# Binding an exposed strand edge on a LytTR family regulator

The edge of a β-sheet poses two chemical problems at once. Its backbone needs precisely aligned hydrogen-bond partners to replace water, while the aromatic, aliphatic and charged side chains around it need complementary neighbours. Here a 94-residue minibinder meets such a site on a LytTR family transcriptional regulator from *Lacihabitans*. All complexes are computer models, so the outcomes drawn from them are predictions rather than measurements.

Target sequence: MKTKTREIVPNEIIHLVADINYTTIYFKDGTSFYSSYALGHFEKKHKLPSNFLRINRSIIINTDFLGKVKNEAGKMYAYLQNGNCFKISRRRTFLFSEFD

Starting binder: MKLDKARVTFSSDKYEIRLFIERLDKDQVVSLDENQIPISVVAEVFEKKDGGELRLIKTKDFYFLFAVDGRSLEDKFENIAEFVIRKILKELEQ

Here is the predicted structure of the unmutated complex.
């Protein structure tokens, strides 16, 4: 029996992660897909809504699922509502100045 | 005919991993990019016991959206298989 492919809707995506030759797309229900497109492909205009932000070389987050941003010893971290924590690269910390 | 399915078996001293790779129909594909080939993988992971007996310890599903490019579907399946096997083996070493 074939398994139905899930419809990929941006508001169900929590974050995207560069994973060697693939980009892993993580959904809020805990499932994931592997895309053969590089992470930068998803930053292109009209690929994802503007609430998706790249926070470092490896990660794009959906800010709708952002819980808090913490500065810990001069390093900025994004905490997602699912418990995941990711470092925000120095170049991108200005994107989160209002989350202090 | 079209290449739709593949079966891949990886075997080591401790584990045997069986992959069932299938190209899905385009009407099962969601709207991120119309130029993608959806592929599913079902992985069955077996632990090898002392007598060579296999015990199923894990089943995992993987879903891939592969860009349409000049590479054959056979090449795509091979790439997917290598990635999945290495990812599973890394998890088993934890």
């Amino acid at each position: 029996m074939k398994t139905k492919t899930r419809e990929i809707v941006p508001n169900e995506i929590i974050h995207l992660v560069a994973d060697i030759n693939y980009t892993t797309i993580y959904f809020k229900d805990g499932t994931s897909f592997y895309s053969s497109y590089a992470l930068g492909h998803f930053e292109k205009k009209h690929k994802l809504p503007s609430n998706f932000l790249r926070i470092n070389r490896s990660i794009i987050i959906n800010t709708d699922f952002l819980g808090k941003v913490k500065n810990e010893a001069g390093k900025m971290y994004a905490y997602l509502q699912n418990g995941n924590c990711f470092k925000i690269s120095r170049r991108r910390t200005f994107l989160f100045s209002e989350f202090d | 005919m079209k290449l739709d399915k593949a079966r891949v078996t990886f075997s080591s001293d401790k584990y045997e991993i069986r992959l069932f790779i299938e190209r899905l129909d385009k009407d099962q594909v969601v709207s991120l990019d119309e130029n993608q080939i959806p592929i599913s993988v079902v992985a069955e992971v077996f632990e090898k016991k002392d007598g060579g007996e296999l015990r199923l310890i894990k089943t995992k599903d993987f879903y891939f959206l592969f860009a349409v490019d000049g590479r054959s579907l056979e090449d795509k399946f091979e790439n997917i298989a290598e990635f999945v096997i290495r990812k599973i083996l890394k998890e088993l070493e934890q």

Initially, binder strand 5 pairs with the backbone of target Y34 and S36. Binder F62, F64, F66 and F83 gather around target Y22 and Y34, while binder K87 forms a salt bridge with target D19. Each design is made from the current lead, the best binder so far, and its mutations carry forward only if it becomes the new lead. Residues belong to the binder unless marked as the target's.

## Strands 2 and 3

The first design combines L24A with V30I, and predicted binding is essentially unchanged. Loop position 24 has no lasting target contact in either form. On strand 3, V30 rests against target E7 whereas isoleucine does not, suggesting that this contact contributes little.

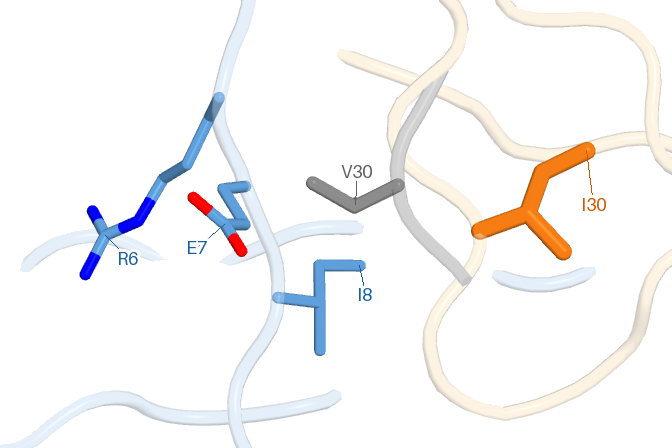
V30I beside target R6, E7 and I8, with the old side chain gray, the new one orange and target residues blue. The close-ups each come from a single predicted structure, whose polar contacts are dashed; the text counts only contacts that most of the models share.

E22K also leaves the modelled interaction about where it was. Neither side chain engages the target from strand 2, which may explain why a charge reversal is tolerated.

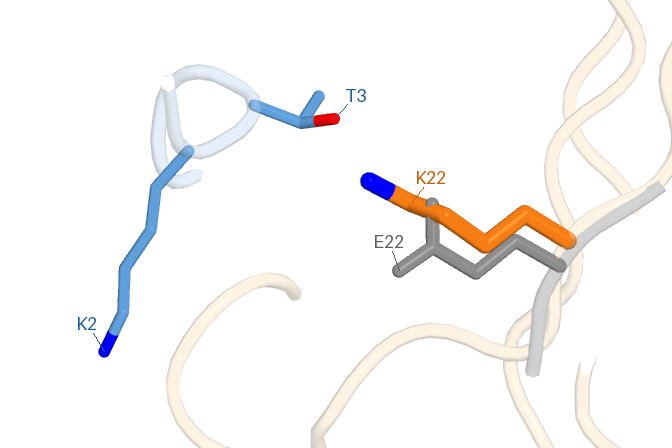
E22K with target K2 and T3.

## The helix, the pairing strand and their neighbours

R86Y is predicted to bind better and becomes the current lead. Arginine makes no persistent contact from this helix position, but tyrosine lies against target I20, and N79 gains a hydrogen bond to target N21. The ring plausibly helps by shielding the nonpolar isoleucine from water.

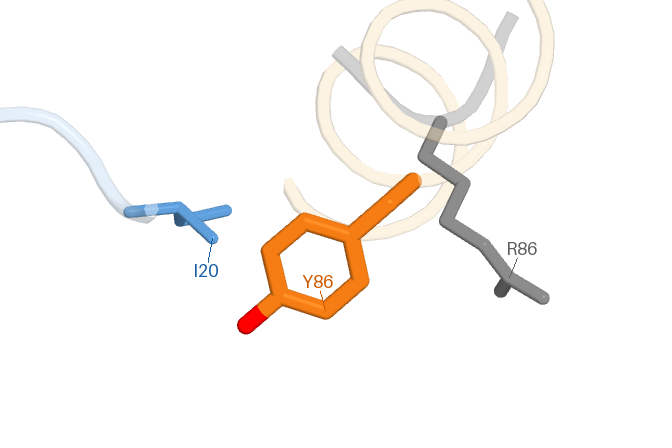
R86Y beside target I20.

Q28S with F64S brings a large predicted loss. In the lead, loop residue Q28 touches target T3 and pairs with the backbone of target R6, while F64 contacts target Y22 and Y34. The variant cannot be placed reliably on the target. Removing a ring from the aromatic cluster is a likely cause, although the mutations are not separated.

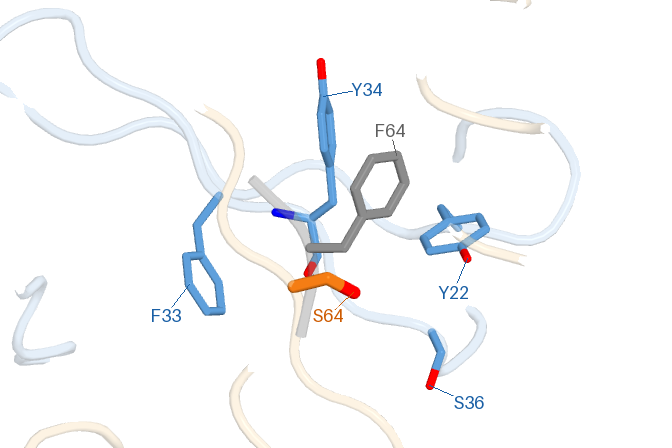
F64S among target Y22, F33, Y34 and S36.

With L65Q and F83K, the modelled interaction gets far weaker, and no dependable arrangement emerges. In the lead, L65 meets target F33, and F83 reaches from the helix to target D19, I20, Y22 and Y34. Both mutations put polar groups where burial is probably costly, so either could be responsible.

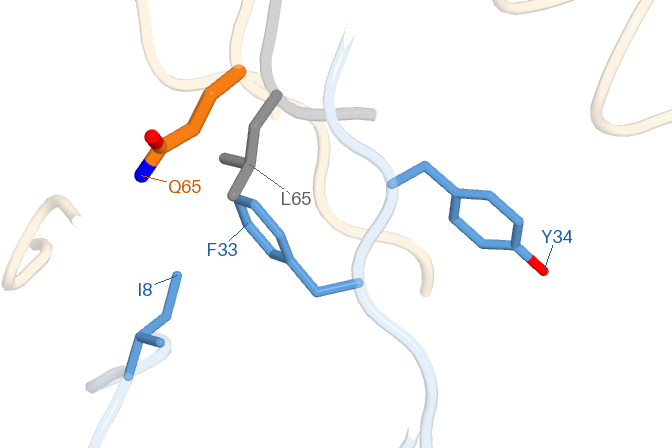
L65Q near target I8, F33 and Y34.

The design carrying L32P and L65V is predicted to bind much more weakly, and its placement is uncertain. Proline replaces a loop leucine that covers target I8 and P10, and it restricts the backbone. Valine shortens the side chain facing target F33. This design alone cannot apportion the damage.

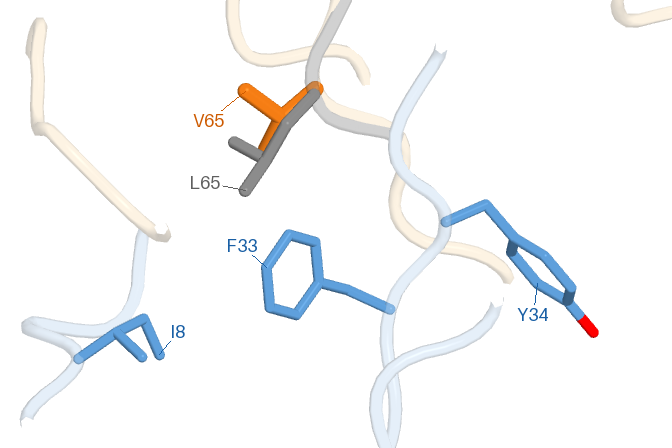
L65V with target I8, F33 and Y34.

Together, Q36A and K87F are predicted to weaken binding greatly, again leaving no trustworthy complex. Alanine trims the strand 4 side chain that leans on target Y37. Phenylalanine cannot reproduce the lysine's salt bridge to target D19, which may leave that carboxylate without a partner.

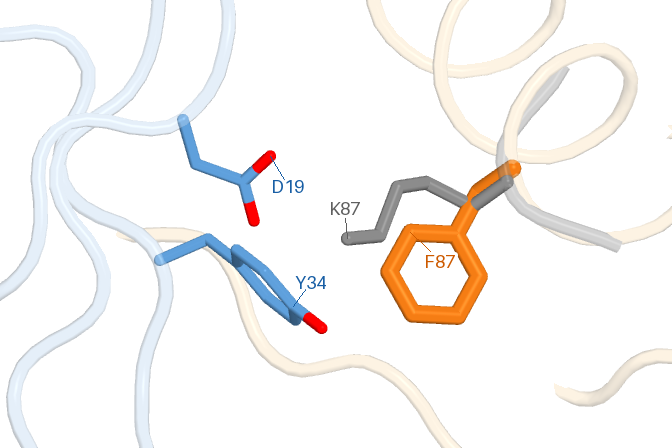
K87F near target D19 and Y34, with the variant superimposed on the earlier design.

S31G with Q36F makes little predicted difference. Position 31 only grazes target I8 either way, and F36 gives up the glutamine's contact with target Y37. V29, L32 and D33 also lose packing against target F33, P10 and Y37, respectively, perhaps offset by a new hydrogen bond from E34 to target H41. This tolerance at position 36 tentatively implicates K87F in the preceding loss.

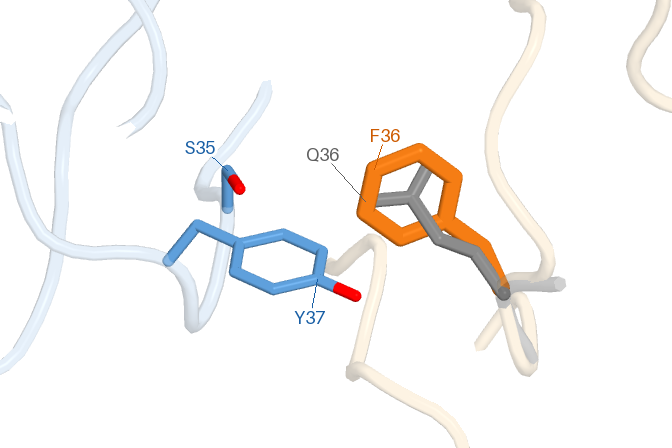
Q36F beside target S35 and Y37.

L65V alone is predicted to bind worse. Valine keeps the contact with target F33 and the backbone bonds to target Y34 and S36. However, Q28 and V30 lose backbone bonds to target R6 and I8, respectively, and L32 leaves target P10. The shorter, β-branched residue may shift how the binder sits. The loss is milder than with L32P included, suggesting that proline adds its own penalty.

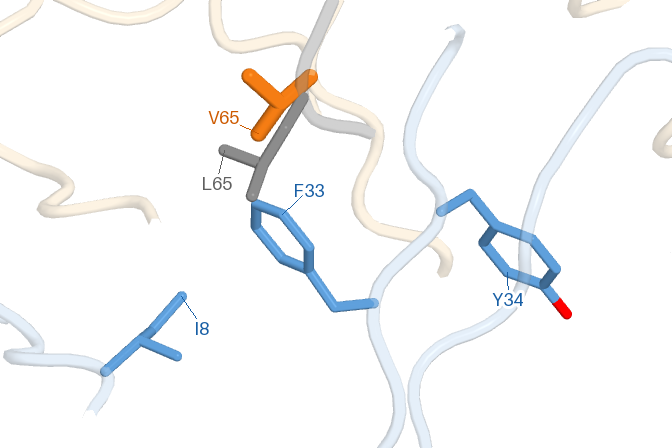
The single mutation L65V near target I8, F33 and Y34.

Combining V29S and F66H leaves predicted binding roughly level. Histidine preserves the phenylalanine's packing against target Y22 and S36 and adds a hydrogen bond to that tyrosine. Serine loses the valine's contact with target F33, and backbone pairing with target R6 and I8 disappears. The effects may cancel.

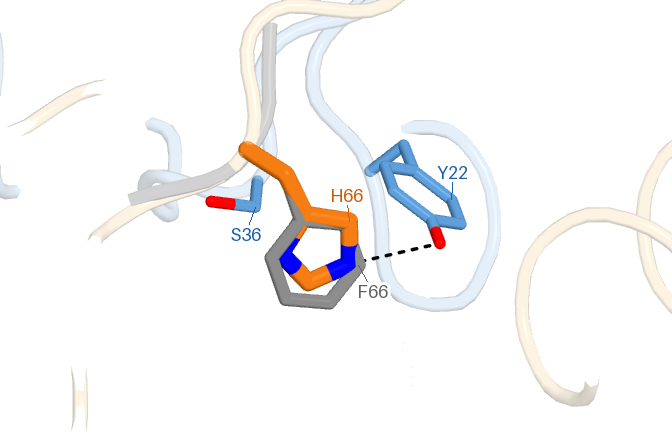
F66H beside target Y22 and S36.

F62Y with F83W gives a predicted loss. Y62 still meets target Y34, and W83 keeps the phenylalanine's partners, but Y86 separates from target I20 and N79 loses its bond to target N21. The bulkier indole may displace the helix, although an effect of the new hydroxyl at position 62 cannot be excluded.

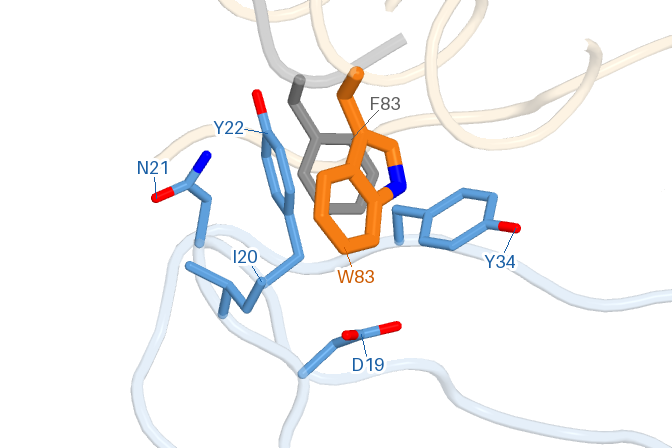
F83W among target D19, I20, N21, Y22 and Y34.

## The sheet and the loop after strand 3

The design with V30K and F62M is predicted to bind more tightly, so both mutations join R86Y in the current lead. K30 retains the valine's backbone bonds to target R6 and I8 and its contact with target E7, and it also reaches target T5. Methionine takes over the phenylalanine's contact with target Y34. Lysine's length and positive charge may suit a position beside glutamate, but no salt bridge is seen, and neither mutation can be credited alone.

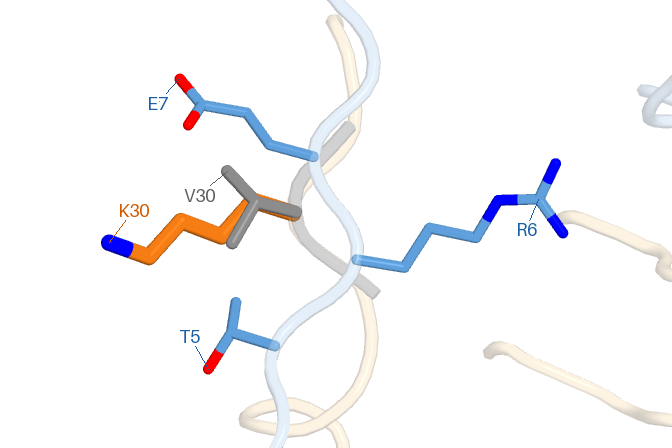
V30K alongside target T5, R6 and E7.

Q36P is predicted to weaken binding. In this lead, glutamine hydrogen-bonds to target S35 and rests on target Y37. Proline does neither, and D33 loses its hydrogen bond to target Y37. Since the earlier F36 design also lacks steady contact here without an overall penalty, distortion of strand 4 by proline is a plausible explanation.

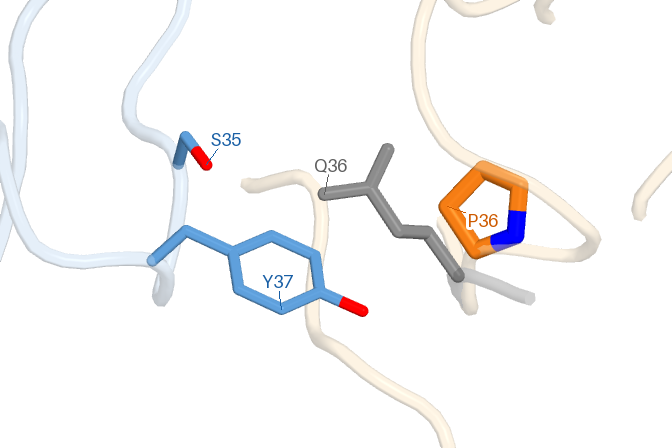
Q36P near target S35 and Y37.

S31T produces no appreciable predicted change. Threonine, like serine, merely brushes target I8. L65 gains a contact with that same isoleucine, apparently to little effect.

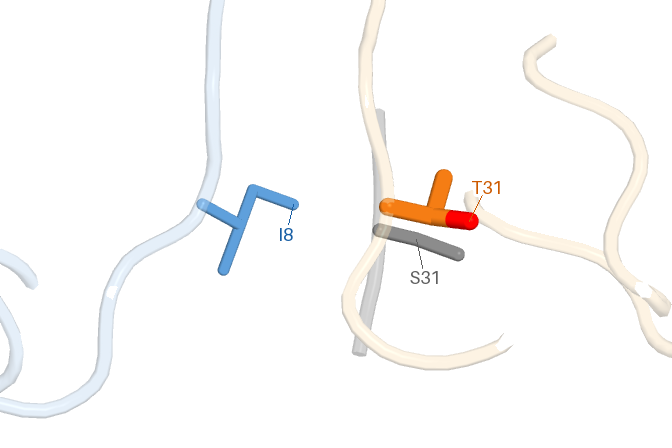
S31T beside target I8.

With L32F and D33L, the modelled interaction gets stronger, and this design becomes the current lead. L32 contacts target I8, P10 and F42, whereas F32 spreads across target I8, V9, P10, I13 and L48 and adds a backbone bond to target I8. L33 abandons the aspartate's hydrogen bond and packing with target Y37 and takes over the contact with target F42. S31 also settles against target I8. The pair appears to cover this hydrophobic patch more fully, though their separate contributions are unknown.

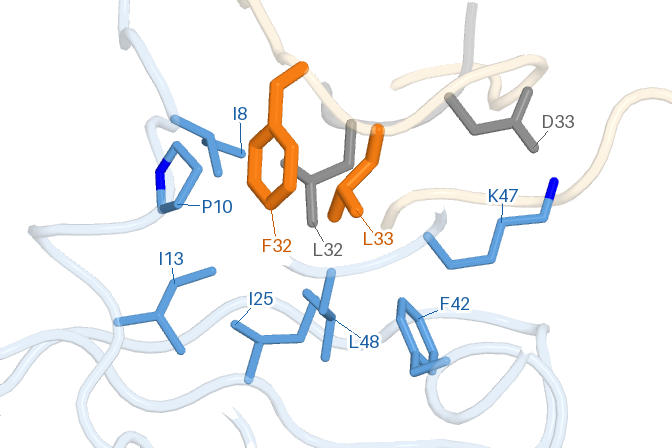
L32F and D33L among target I8, P10, I13, F42 and L48.

F66E with A67K is predicted to bind about as well as the lead. Glutamate stays against target Y22 and hydrogen-bonds to it and to target S36. Lysine preserves the alanine's backbone bond to target S36 and contact with target Y37. N79 loses its bonds to target N21 and Y22, possibly balancing the new ones.

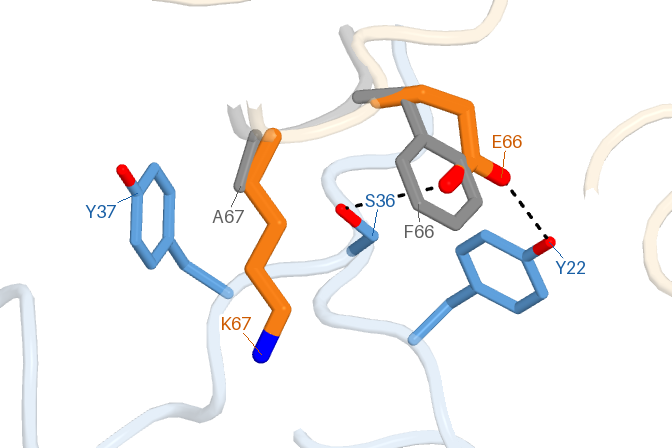
F66E and A67K with target Y22, S36 and Y37.

V42Q leaves predicted binding much the same. Neither residue at this strand 4 position holds a contact with the target, so the added polarity probably has little bearing on the interface.

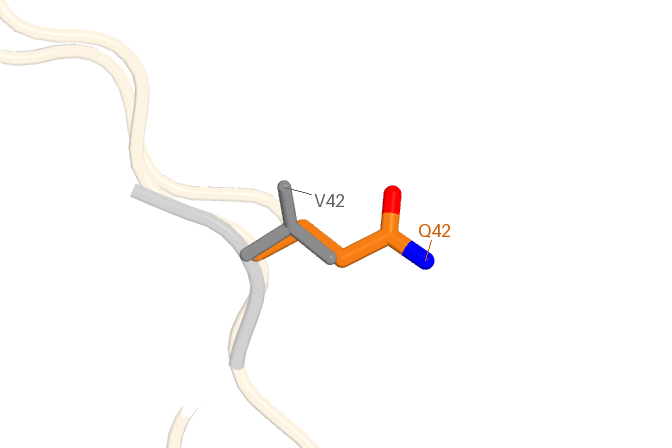
V42Q, with no target residue close enough to be drawn.

## The interface as a whole

The best design carries V30K, L32F, D33L, F62M and R86Y. It is predicted to bind far better than the starting binder, and its interface is modelled with confidence.

Final binder: MKLDKARVTFSSDKYEIRLFIERLDKDQVKSFLENQIPISVVAEVFEKKDGGELRLIKTKDMYFLFAVDGRSLEDKFENIAEFVIYKILKELEQ

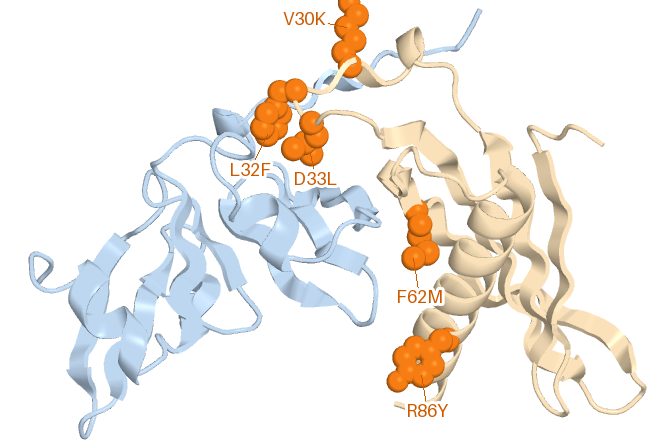
The final complex, with the target pale blue, the binder pale orange and side chains that differ from the start as orange spheres.

The predictions favor a binder that pairs with two stretches of backbone: positions 63 and 65 with target Y34 and S36, and positions 28, 30 and 32 with target R6 and I8. Around this framework they favor keeping leucine at 65 against target F33 and phenylalanines at 64 and 83 against target Y22 and Y34, probably with lysine at 87 opposite target D19. The evidence for positions 64, 83 and 87 comes only from paired mutations.

Predicted gains come mainly from extending this core: an aromatic residue at 86 over target I20, large hydrophobic residues at 32 and 33 over the patch around target I8 and F42, and lysine at 30 together with methionine at 62. Position 66 appears to accept polar residues that hydrogen-bond to target Y22, while the mutations tried at 22, 24, 31 and 42 offer little. The models argue against valine at 65 and proline at 36. Less directly, they also disfavor proline at 32, small or polar residues at 64, 65 and 83, and the combined enlargement of the rings at 62 and 83.